The target is an esterase-like activity of phytase family protein from Streptomyces.

Target sequence: MIRIQRYTGEPGGAYTPDAQYAYLAGDGMNLVELVALDDEGGLLALEREYTAGLGTSVRVVQLSLAGARDVSGVDSLYGLPAADFADDTPVLDLAACPDGGPGVVATPGSNSRNPLLDNAEGMAVGKEWTSGEYKGWRPLYLISDDNGSGDQITRLYSLAVRLKP

Starting binder sequence: GLLQFPPGVLDLDPDGWVTYYQRIPASVSAERVRRRASEEAGVPVEDITVVLADDDDDDDDDRYRLVTVRFRAGRIQPIMLIFDDD

Modelled complex:
């Protein structure tokens, strides 16, 4: 269970804490990054887990804070009904994506989940496409750092995602 | 859910070489890939290497093939190759 603290303020001014919302990350997953989709509580969450023997798991979830309970005055999130939490919708699981086939360079130290996976820790989302084969989808970019490995490869994942309106 | 296939993966080597991998429709030619990549990356078309992966017996999706695009760039930048069906 994760608490998301909202802050309010004027552009260029000081921001003060306002409301707090609860979010259920996937089992064993850690929240790594949040990106705002709008001014109305739409977010993307980047979740990550590492399991010895299986490797890294990376997924993206669409959150909505609309209709979620303000938990600022709640001491424990344990036992709260699901309706009190932010609405979440899975967007992608990077391990379930194609592994790229022959010629694709495996991530150094990758395990059996997907040879393209790395410790993704940055995320950006672009504007929805209005034409072409991905009309109605949005570009989503994930980036891993090089972690100081001997190869020092920086990897950017260039994805198209369909988000819930 | 909202699953989708990744359009591509881009690696930047410390020497400034970019290697970009994407699954593309099998009907798209290497020359069309080279032109699109040139437009997207801002690199002259003659400076782009394109390799098409053939005969991967473990990959049964015949509608798509893996392409590798390689060129020299000074920094990582977003790339996504879009092929109109018209």
């Amino acid at each position: 269970m994760i608490r998301i603290q909202r802050y309010t303020g004027e552009p260029g001014g000081a921001y003060t804490p306002d409301a707090q919302y609860a979010y259920l990350a996937g089992d064993g997953m850690n929240l790594v990054e949040l990106v705002a989709l709008d001014d109305e509580g739409g977010l993307l969450a980047l979740e990550r887990e590492y399991t010895a023997g299986l490797g890294t798991s990376v997924r993206v979830v669409q959150l909505s804070l609309a209709g979620a309970r303000d938990v600022s005055g709640v001491d424990s999130l344990y036992g709260l009904p699901a309706a009190d939490f932010a609405d979440d919708t899975p967007v992608l699981d990077l391990a379930a994506c194609p592994d790229g086939g022959p010629g694709v360079v495996a991530t150094p130290g990758s395990n059996s989940r997907n040879p393209l996976l790395d410790n993704a820790e940055g995320m950006a989302v672009g504007k929805e496409w209005t034409s072409g084969e991905y009309k109605g989808w949005r570009p989503l970019y994930l980036i891993s750092d090089d972690n100081g490995s001997g190869d020092q490869i920086t990897r950017l994942y260039s994805l198209a995602v369909r988000l819930k309106p | 859910g909202l699953l989708q296939f990744p359009p591509g993966v881009l690696d930047l080597d410390p020497d400034g070489w970019v290697t970009y991998y994407q699954r593309i429709p099998a009907s798209v030619s290497a020359e069309r890939v080279r032109r699109r990549a040139s437009e997207e990356a801002g690199v002259p078309v003659e400076d782009i290497t394109v390799v098409l992966a053939d005969d991967d017996d473990d990959d049964d999706d015949d509608r798509y093939r893996l392409v590798t695009v390689r060129f020299r760039a000074g920094r990582i930048q977003p790339i996504m190759l879009i092929f109109d069906d018209d």

All structures and binding effects described here are computed, and none is measured.

## Step 1: positions 6 and 12

Q: What does P6->L/L12->Y, in the binder's first strand, do to the starting design?

A: It is strongly favored by the calculation and becomes the parent sequence. The start has no reliable placement on the target. Now Y12 forms a backbone hydrogen bond with target T154, while L6 grazes target P98 and S158. Proline lacks a backbone NH, so replacing it may help the strand pair with the target, though neither substitution is tested alone.

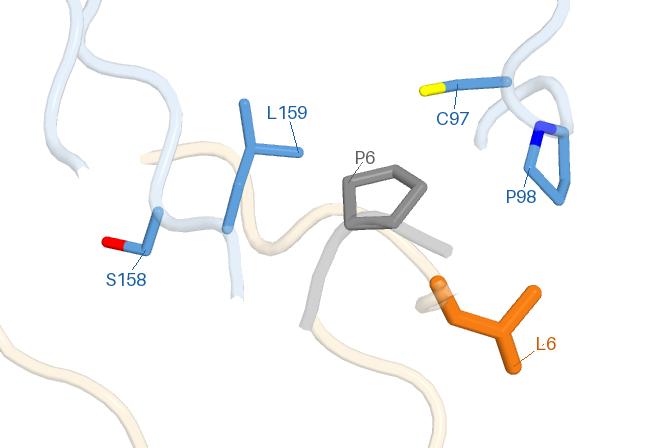
P6->L near target C97, P98, S158 and L159, with the old side chain gray, the new one orange and target residues blue. The close-ups each come from a single predicted structure, whose polar contacts are dashed; some don't hold up in repeat predictions, and the text doesn't count them.

## Step 2: positions 7 and 79

Q: How does the binder fare with P7->V/I79->S?

A: It ranks far worse, and the parent sequence stays. In the parent sequence, strand residue P7 rests against target L159, and the backbone of loop residue I79 hydrogen-bonds to target S158. The variant has no dependable bound structure, so the loss cannot be traced to either position.

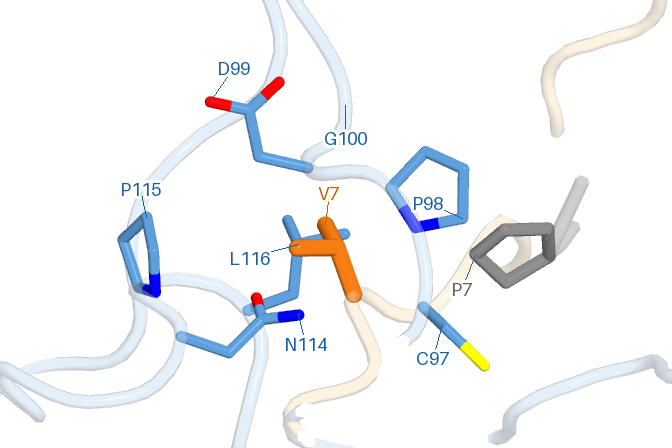
P7->V, with the variant laid onto the parent sequence's pose, near target C97, P98, D99 and L116.

## Step 3: positions 7 and 80

Q: What follows from two aromatic substitutions, P7->Y/M80->W?

A: Predicted affinity decreases, and the pair is dropped. Y7 keeps proline's contact with target L159. In the binder's loop, M80 lies against target W129, P139, Y141, S158 and L159; W80 gives up Y141 and picks up A160. Flexible methionine may fit this largely nonpolar patch better than a rigid ring.

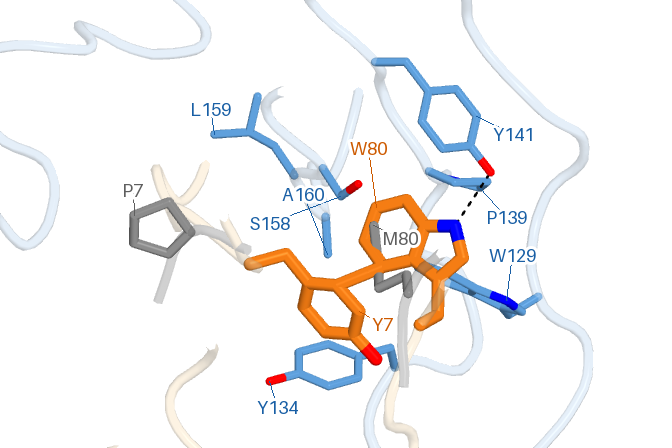
M80->W and P7->Y with target W129, P139, Y141 and L159.

## Step 4: positions 4 and 9

Q: How does the first strand respond to Q4->V/V9->Y?

A: The variant underperforms badly in silico and is set aside. Like glutamine, V4 makes only glancing contact with the target. V9 lies against target R155, whereas Y9 reaches target G100, L116 and Y157 and hydrogen-bonds to the P98 backbone. These new contacts do not explain the decline, although the larger ring may disturb the strand's seating.

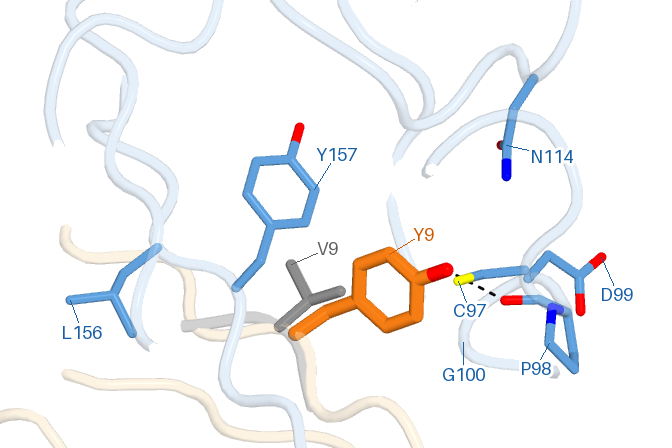
V9->Y near target P98, G100 and Y157.

## Step 5: positions 78 and 83

Q: What is the effect of P78->F/F83->Y in the binder's C-terminal loop?

A: It is heavily disfavored by the calculation, so the parent sequence stands. P78 sits against target Y141 and L156, while F83 has no lasting target contact. The variant finds no convincing placement. Phenylalanine may be too bulky at 78, but a contribution from position 83 cannot be excluded.

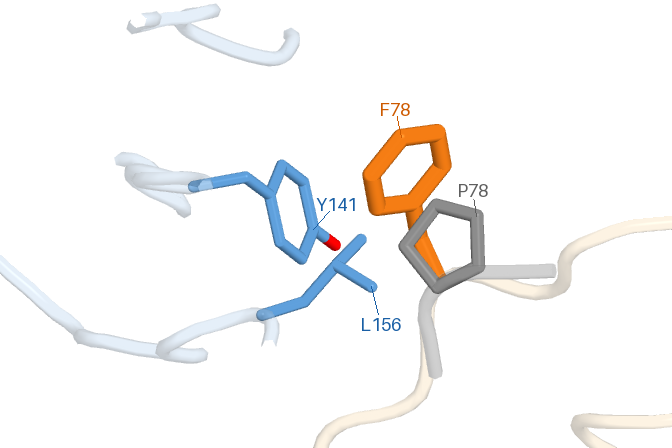
P78->F beside target Y141 and L156.

## Step 6: positions 8 and 10

Q: What happens with G8->F/L10->F in the middle of the first strand?

A: Predicted affinity decreases sharply, and neither substitution is kept. G8 and L10 pair backbone to backbone with target S158 and L156 respectively, and L10 also leans on L156. With the phenylalanines, no reliable complex emerges. Large rings plausibly crowd a stretch where the two backbones must lie close together.

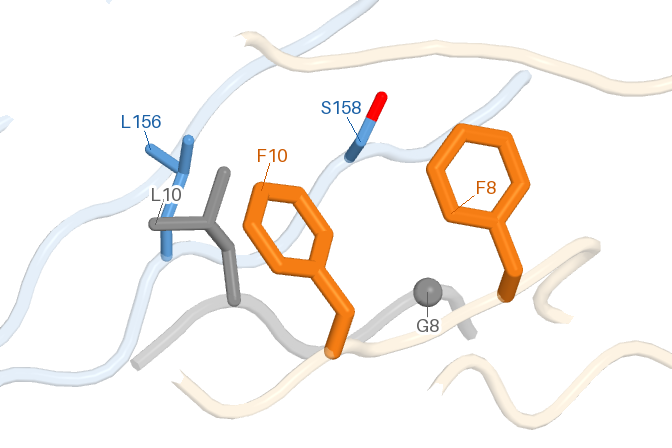
L10->F and G8->F with target L156 and S158.

## Step 7: positions 2 and 11

Q: Where does L2->K/D11->L leave the design?

A: It ranks much worse and is discarded. L2, in the binder's N-terminal loop, only brushes target V91 and L92. Strand residue D11 contacts target I153 and forms a salt bridge with R155. Leucine cannot make that charge pair, but the variant has no trustworthy placement, and the cause remains open.

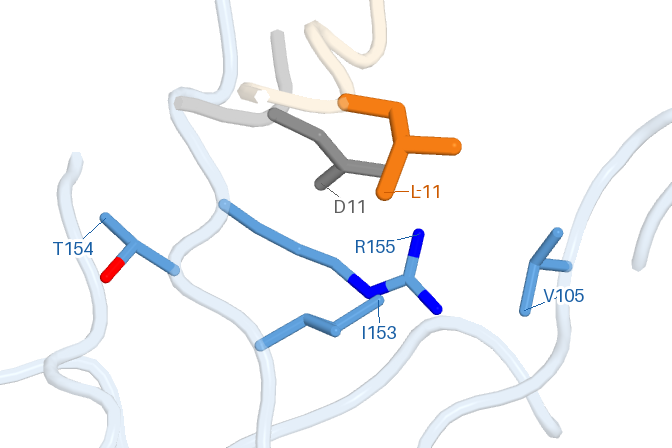
D11->L near target I153, T154 and R155.

## Step 8: positions 7 and 23

Q: What comes of P7->L/R23->Y, in the binder's first and second strands?

A: The variant outperforms in silico and becomes the parent sequence. L7 keeps the contact with target L159, adds Y134 and A160, and forms a backbone hydrogen bond with S158. Binder L3 and F5 gain backbone bonds to target R162 and A160, and binder Q4 bonds to the target D93 backbone. R23 only skims target D99 to G101, whereas Y23 settles against P102.

Longer strand pairing probably helps. Removing proline is no guarantee, however, since the pairs containing V7 and Y7 both rank worse.

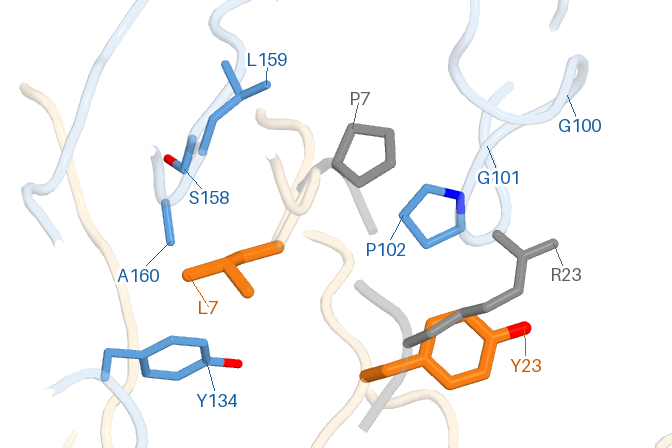
P7->L and R23->Y with target P102, Y134, S158, L159 and A160.

## Step 9: positions 6 and 10

Q: How does L6->A/L10->Q in the first strand compare with the parent sequence?

A: It ranks worse and is not adopted. L6 fits against target C97, Y157 and L159; A6 loses these contacts and shows a backbone bond with A160 instead. Q10 preserves the backbone bond with target L156 but not the packing. Binder Q4 and L7 lose some contacts too, though L7 gains target Y157. Backbone pairing apparently cannot make up for lost nonpolar contact.

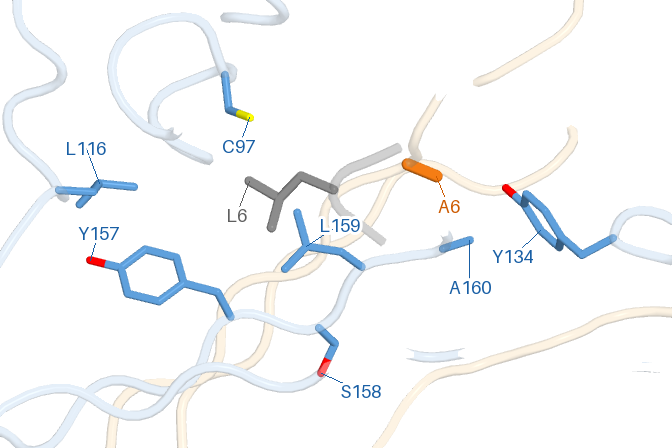
L6->A near target C97, Y157, L159 and A160.

## Step 10: positions 13 and 76

Q: What do two glutamines, D13->Q/I76->Q, bring?

A: The calculation strongly disfavors them, and the parent sequence is retained. D13, in the first strand, hardly meets target I153. Loop residue I76 nestles against target I143, T154 and L156. The variant lacks a credible bound structure. A polar amide may suit that mostly hydrophobic patch poorly, though position 13 could also be responsible.

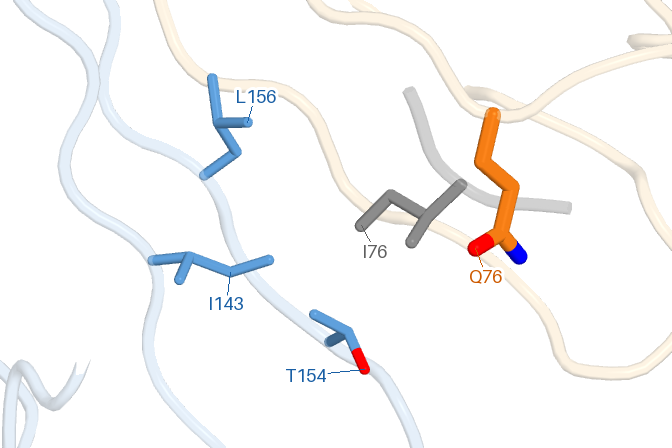
I76->Q with target I143, T154 and L156.

## Step 11: positions 4 and 5

Q: What is the result of Q4->A/F5->K near the start of the first strand?

A: Predicted affinity increases, and both substitutions are carried forward. A4 still touches target L92 but gives up the bond to the D93 backbone. K5 loses phenylalanine's contact with target W137, keeps the backbone bond with A160, and both lies against and hydrogen-bonds to Y134. Binder L2 gains target W137 and a bond to R162, while binder L7 and P14 lose L159 and D151 respectively. Lysine's long chain and polar tip may suit tyrosine's ring and hydroxyl.

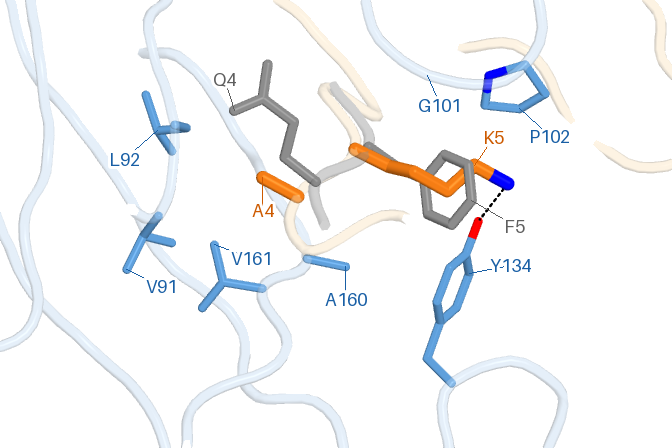
F5->K and Q4->A with target L92, Y134 and A160.

## Step 12: positions 13 and 80

Q: How is D13->M/M80->F received?

A: It underperforms by a wide margin in silico and is dropped. M13 makes firmer contact with target I153, but F80 keeps only W129 from methionine's patch, losing P139, Y141, S158 and L159. Binder L2 also loses its bond to target R162. As with W80, a ring seems a poor replacement for methionine, although both pairs that alter D13 also fare badly.

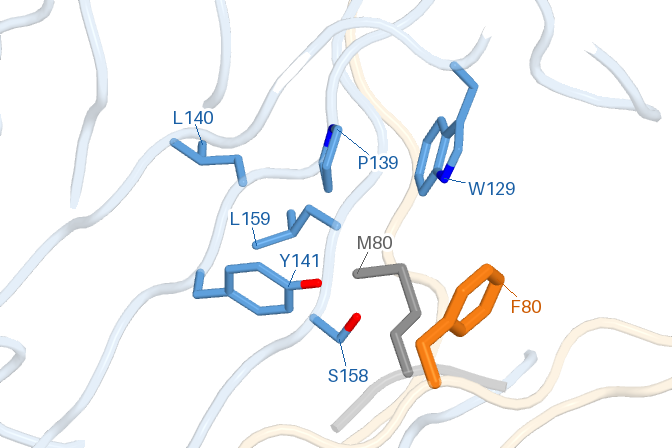
M80->F near target W129, P139, Y141 and L159.

## Step 13: positions 11 and 23

Q: What does D11->V/Y23->N do in the binder's first two strands?

A: Predicted affinity is about unchanged, and the parent sequence stays. V11 loses the salt bridge and only grazes target I153, T154 and R155. N23 no longer holds target P102, and binder V9 shifts from target R155 to Y157. Neither the salt bridge nor the Y23 contact appears essential, so the missing charge pair alone is unlikely to explain step 7.

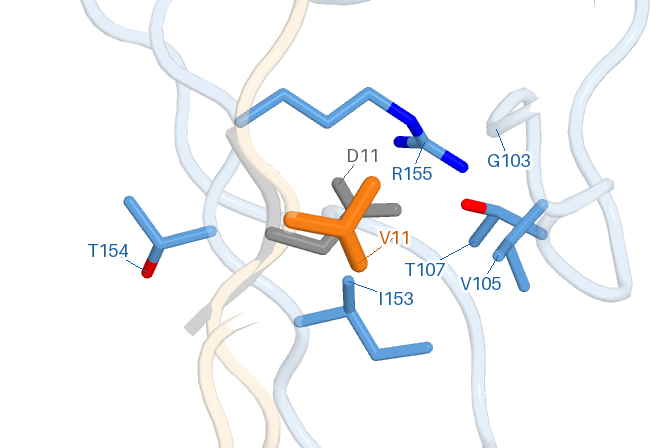
D11->V beside target I153, T154 and R155.

## Step 14: positions 3 and 4

Q: How does the strand's N-terminal end take L3->K/A4->S?

A: It ranks about the same and is not carried forward. K3 keeps the backbone bond with target R162 and adds contact with W137. S4 stays against target L92 and hydrogen-bonds to the V91 backbone. Binder L2 trades target W137 and R162 for T89, L163 and K164. Gains and losses seem to balance at this adaptable end.

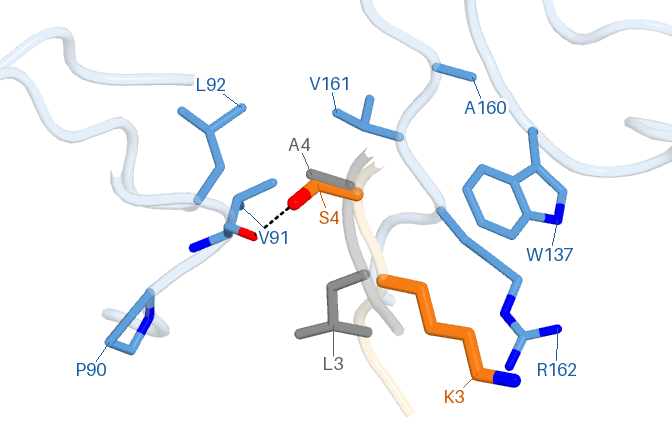
L3->K and A4->S with target V91, L92, W137 and R162.

## Step 15: positions 7 and 14

Q: What does the calculation make of L7->D/P14->L?

A: Predicted affinity decreases steeply, leaving the parent sequence in place. L7 lies against target Y134 and A160 and pairs with the S158 backbone, while loop residue P14 touches target Q152. The variant cannot be placed with confidence. Aspartate is a weak strand former and would bring charge to a nonpolar contact, which may contribute.

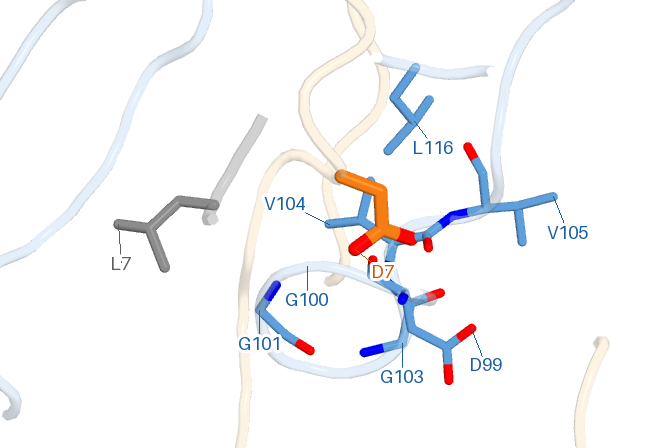
L7->D, with the variant laid onto the parent sequence's pose, near target D99, G100, V104 and L116.

## Step 16: positions 76 and 78

Q: What changes with I76->M/P78->Q in the binder's C-terminal loop?

A: The variant performs on a par with the parent sequence in silico and is not kept. M76 preserves isoleucine's contacts with target I143, T154 and L156. Q78 retains target Y141 but loses L156. Taken with steps 5 and 10, this suggests that 76 prefers a nonpolar side chain, while 78 accepts a flexible one more readily than a ring.

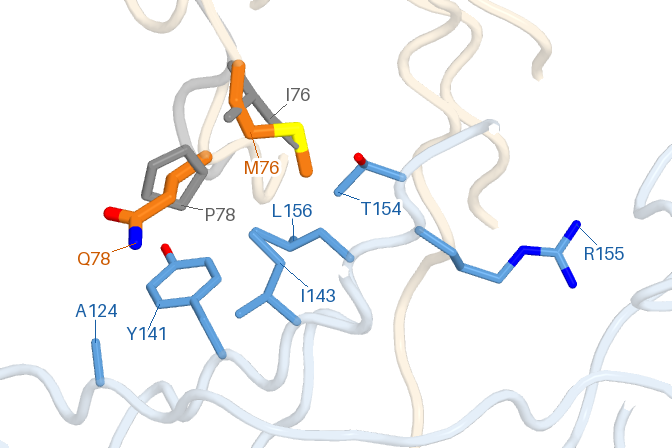
I76->M and P78->Q with target Y141, I143, T154 and L156.

## Step 17: positions 11 and 20

Q: How do two serines, D11->S/Y20->S, affect the design?

A: The design ranks far worse, and both are rejected. S11 replaces the salt bridge to target R155 with a hydrogen bond and packing. Y20, in the second strand, barely reaches target S158, and S20 makes no lasting contact. The binder shifts, and its L6, Y23 and P78 lose target Y157, P102 and Y141 respectively. Since the variant with V11 holds level, Y20 may matter here, perhaps by supporting the binder's fold.

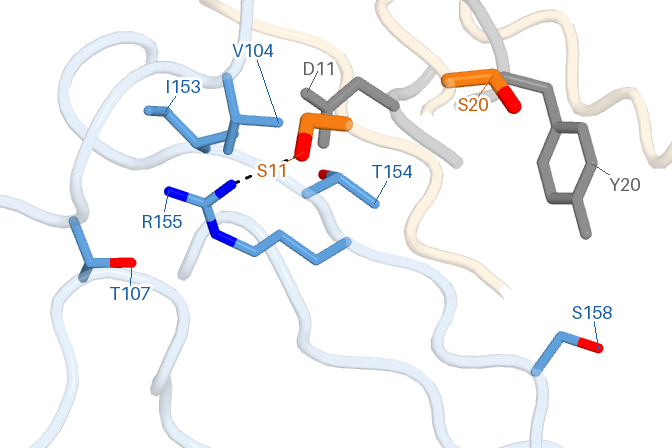
D11->S and Y20->S with target I153, R155 and S158.

## Step 18: positions 21 and 40

Q: What is the outcome of Y21->R/E40->Q, in the binder's second strand and first helix?

A: The pair is favored by the calculation and is kept. Y21 has no persistent target contact, whereas R21 lies against target P102 and G103. Position 40 makes no steady contact before or after, and binder L2 loses its bond to target R162. Arginine's reach is a plausible benefit, but both substitutions also make the binder less negative, and their effects are not separated.

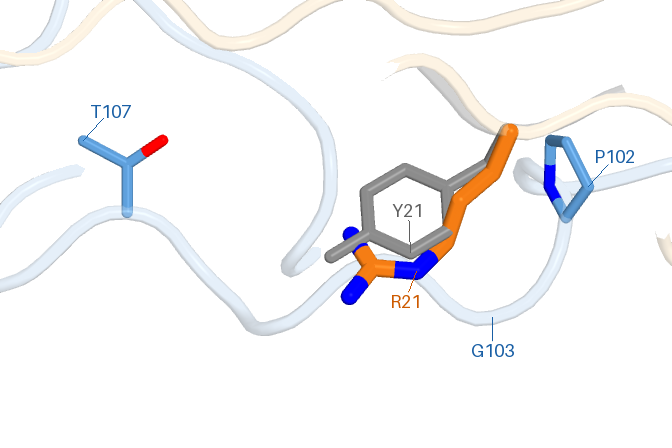
Y21->R with target P102, G103 and T107.

## The resulting design

The best design comes from step 18. It carries Q4->A/F5->K/P6->L/P7->L/L12->Y/Y21->R/R23->Y/E40->Q, ranks far better than the start and has a confidently predicted interface.

Final binder sequence: GLLAKLLGVLDYDPDGWVTYRQYIPASVSAERVRRRASEQAGVPVEDITVVLADDDDDDDDDRYRLVTVRFRAGRIQPIMLIFDDD

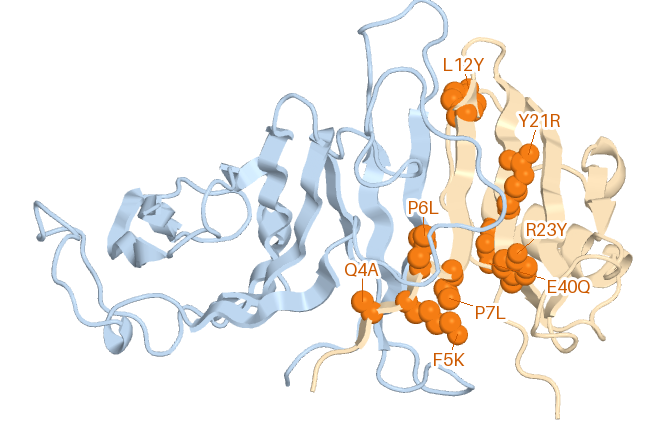
The whole final complex, with the target pale blue, the binder pale orange and side chains that differ from the start as orange spheres.

## What this target wants

The predictions favor a binder strand, residues 3 to 12, that pairs backbone to backbone with target T154, L156, S158, A160 and R162. The best arrangement tried has leucine at 6 against target C97, Y157 and L159, leucine at 7 against Y134 and A160, and lysine at 5 beside Y134. Glycine at 8, valine at 9 and leucine at 10 complete the core. Positions 3 and 4 tolerate some variation, and the D11 salt bridge appears optional.

Other parts of the binder flank this strand. In the C-terminal loop, the predictions favor isoleucine or methionine at 76, near target T154, and methionine at 80, against W129, P139, Y141 and L159. In the second strand, R21 and Y23 cover target P102, although Y23 seems replaceable.

The calculations argue against proline at 6 or 7, aromatic rings at 7 to 10, 78 or 80, aspartate at 7, glutamine at 76, and trimming L6 or Y20. Every substitution is tested with a partner, so these single-position preferences remain inferences.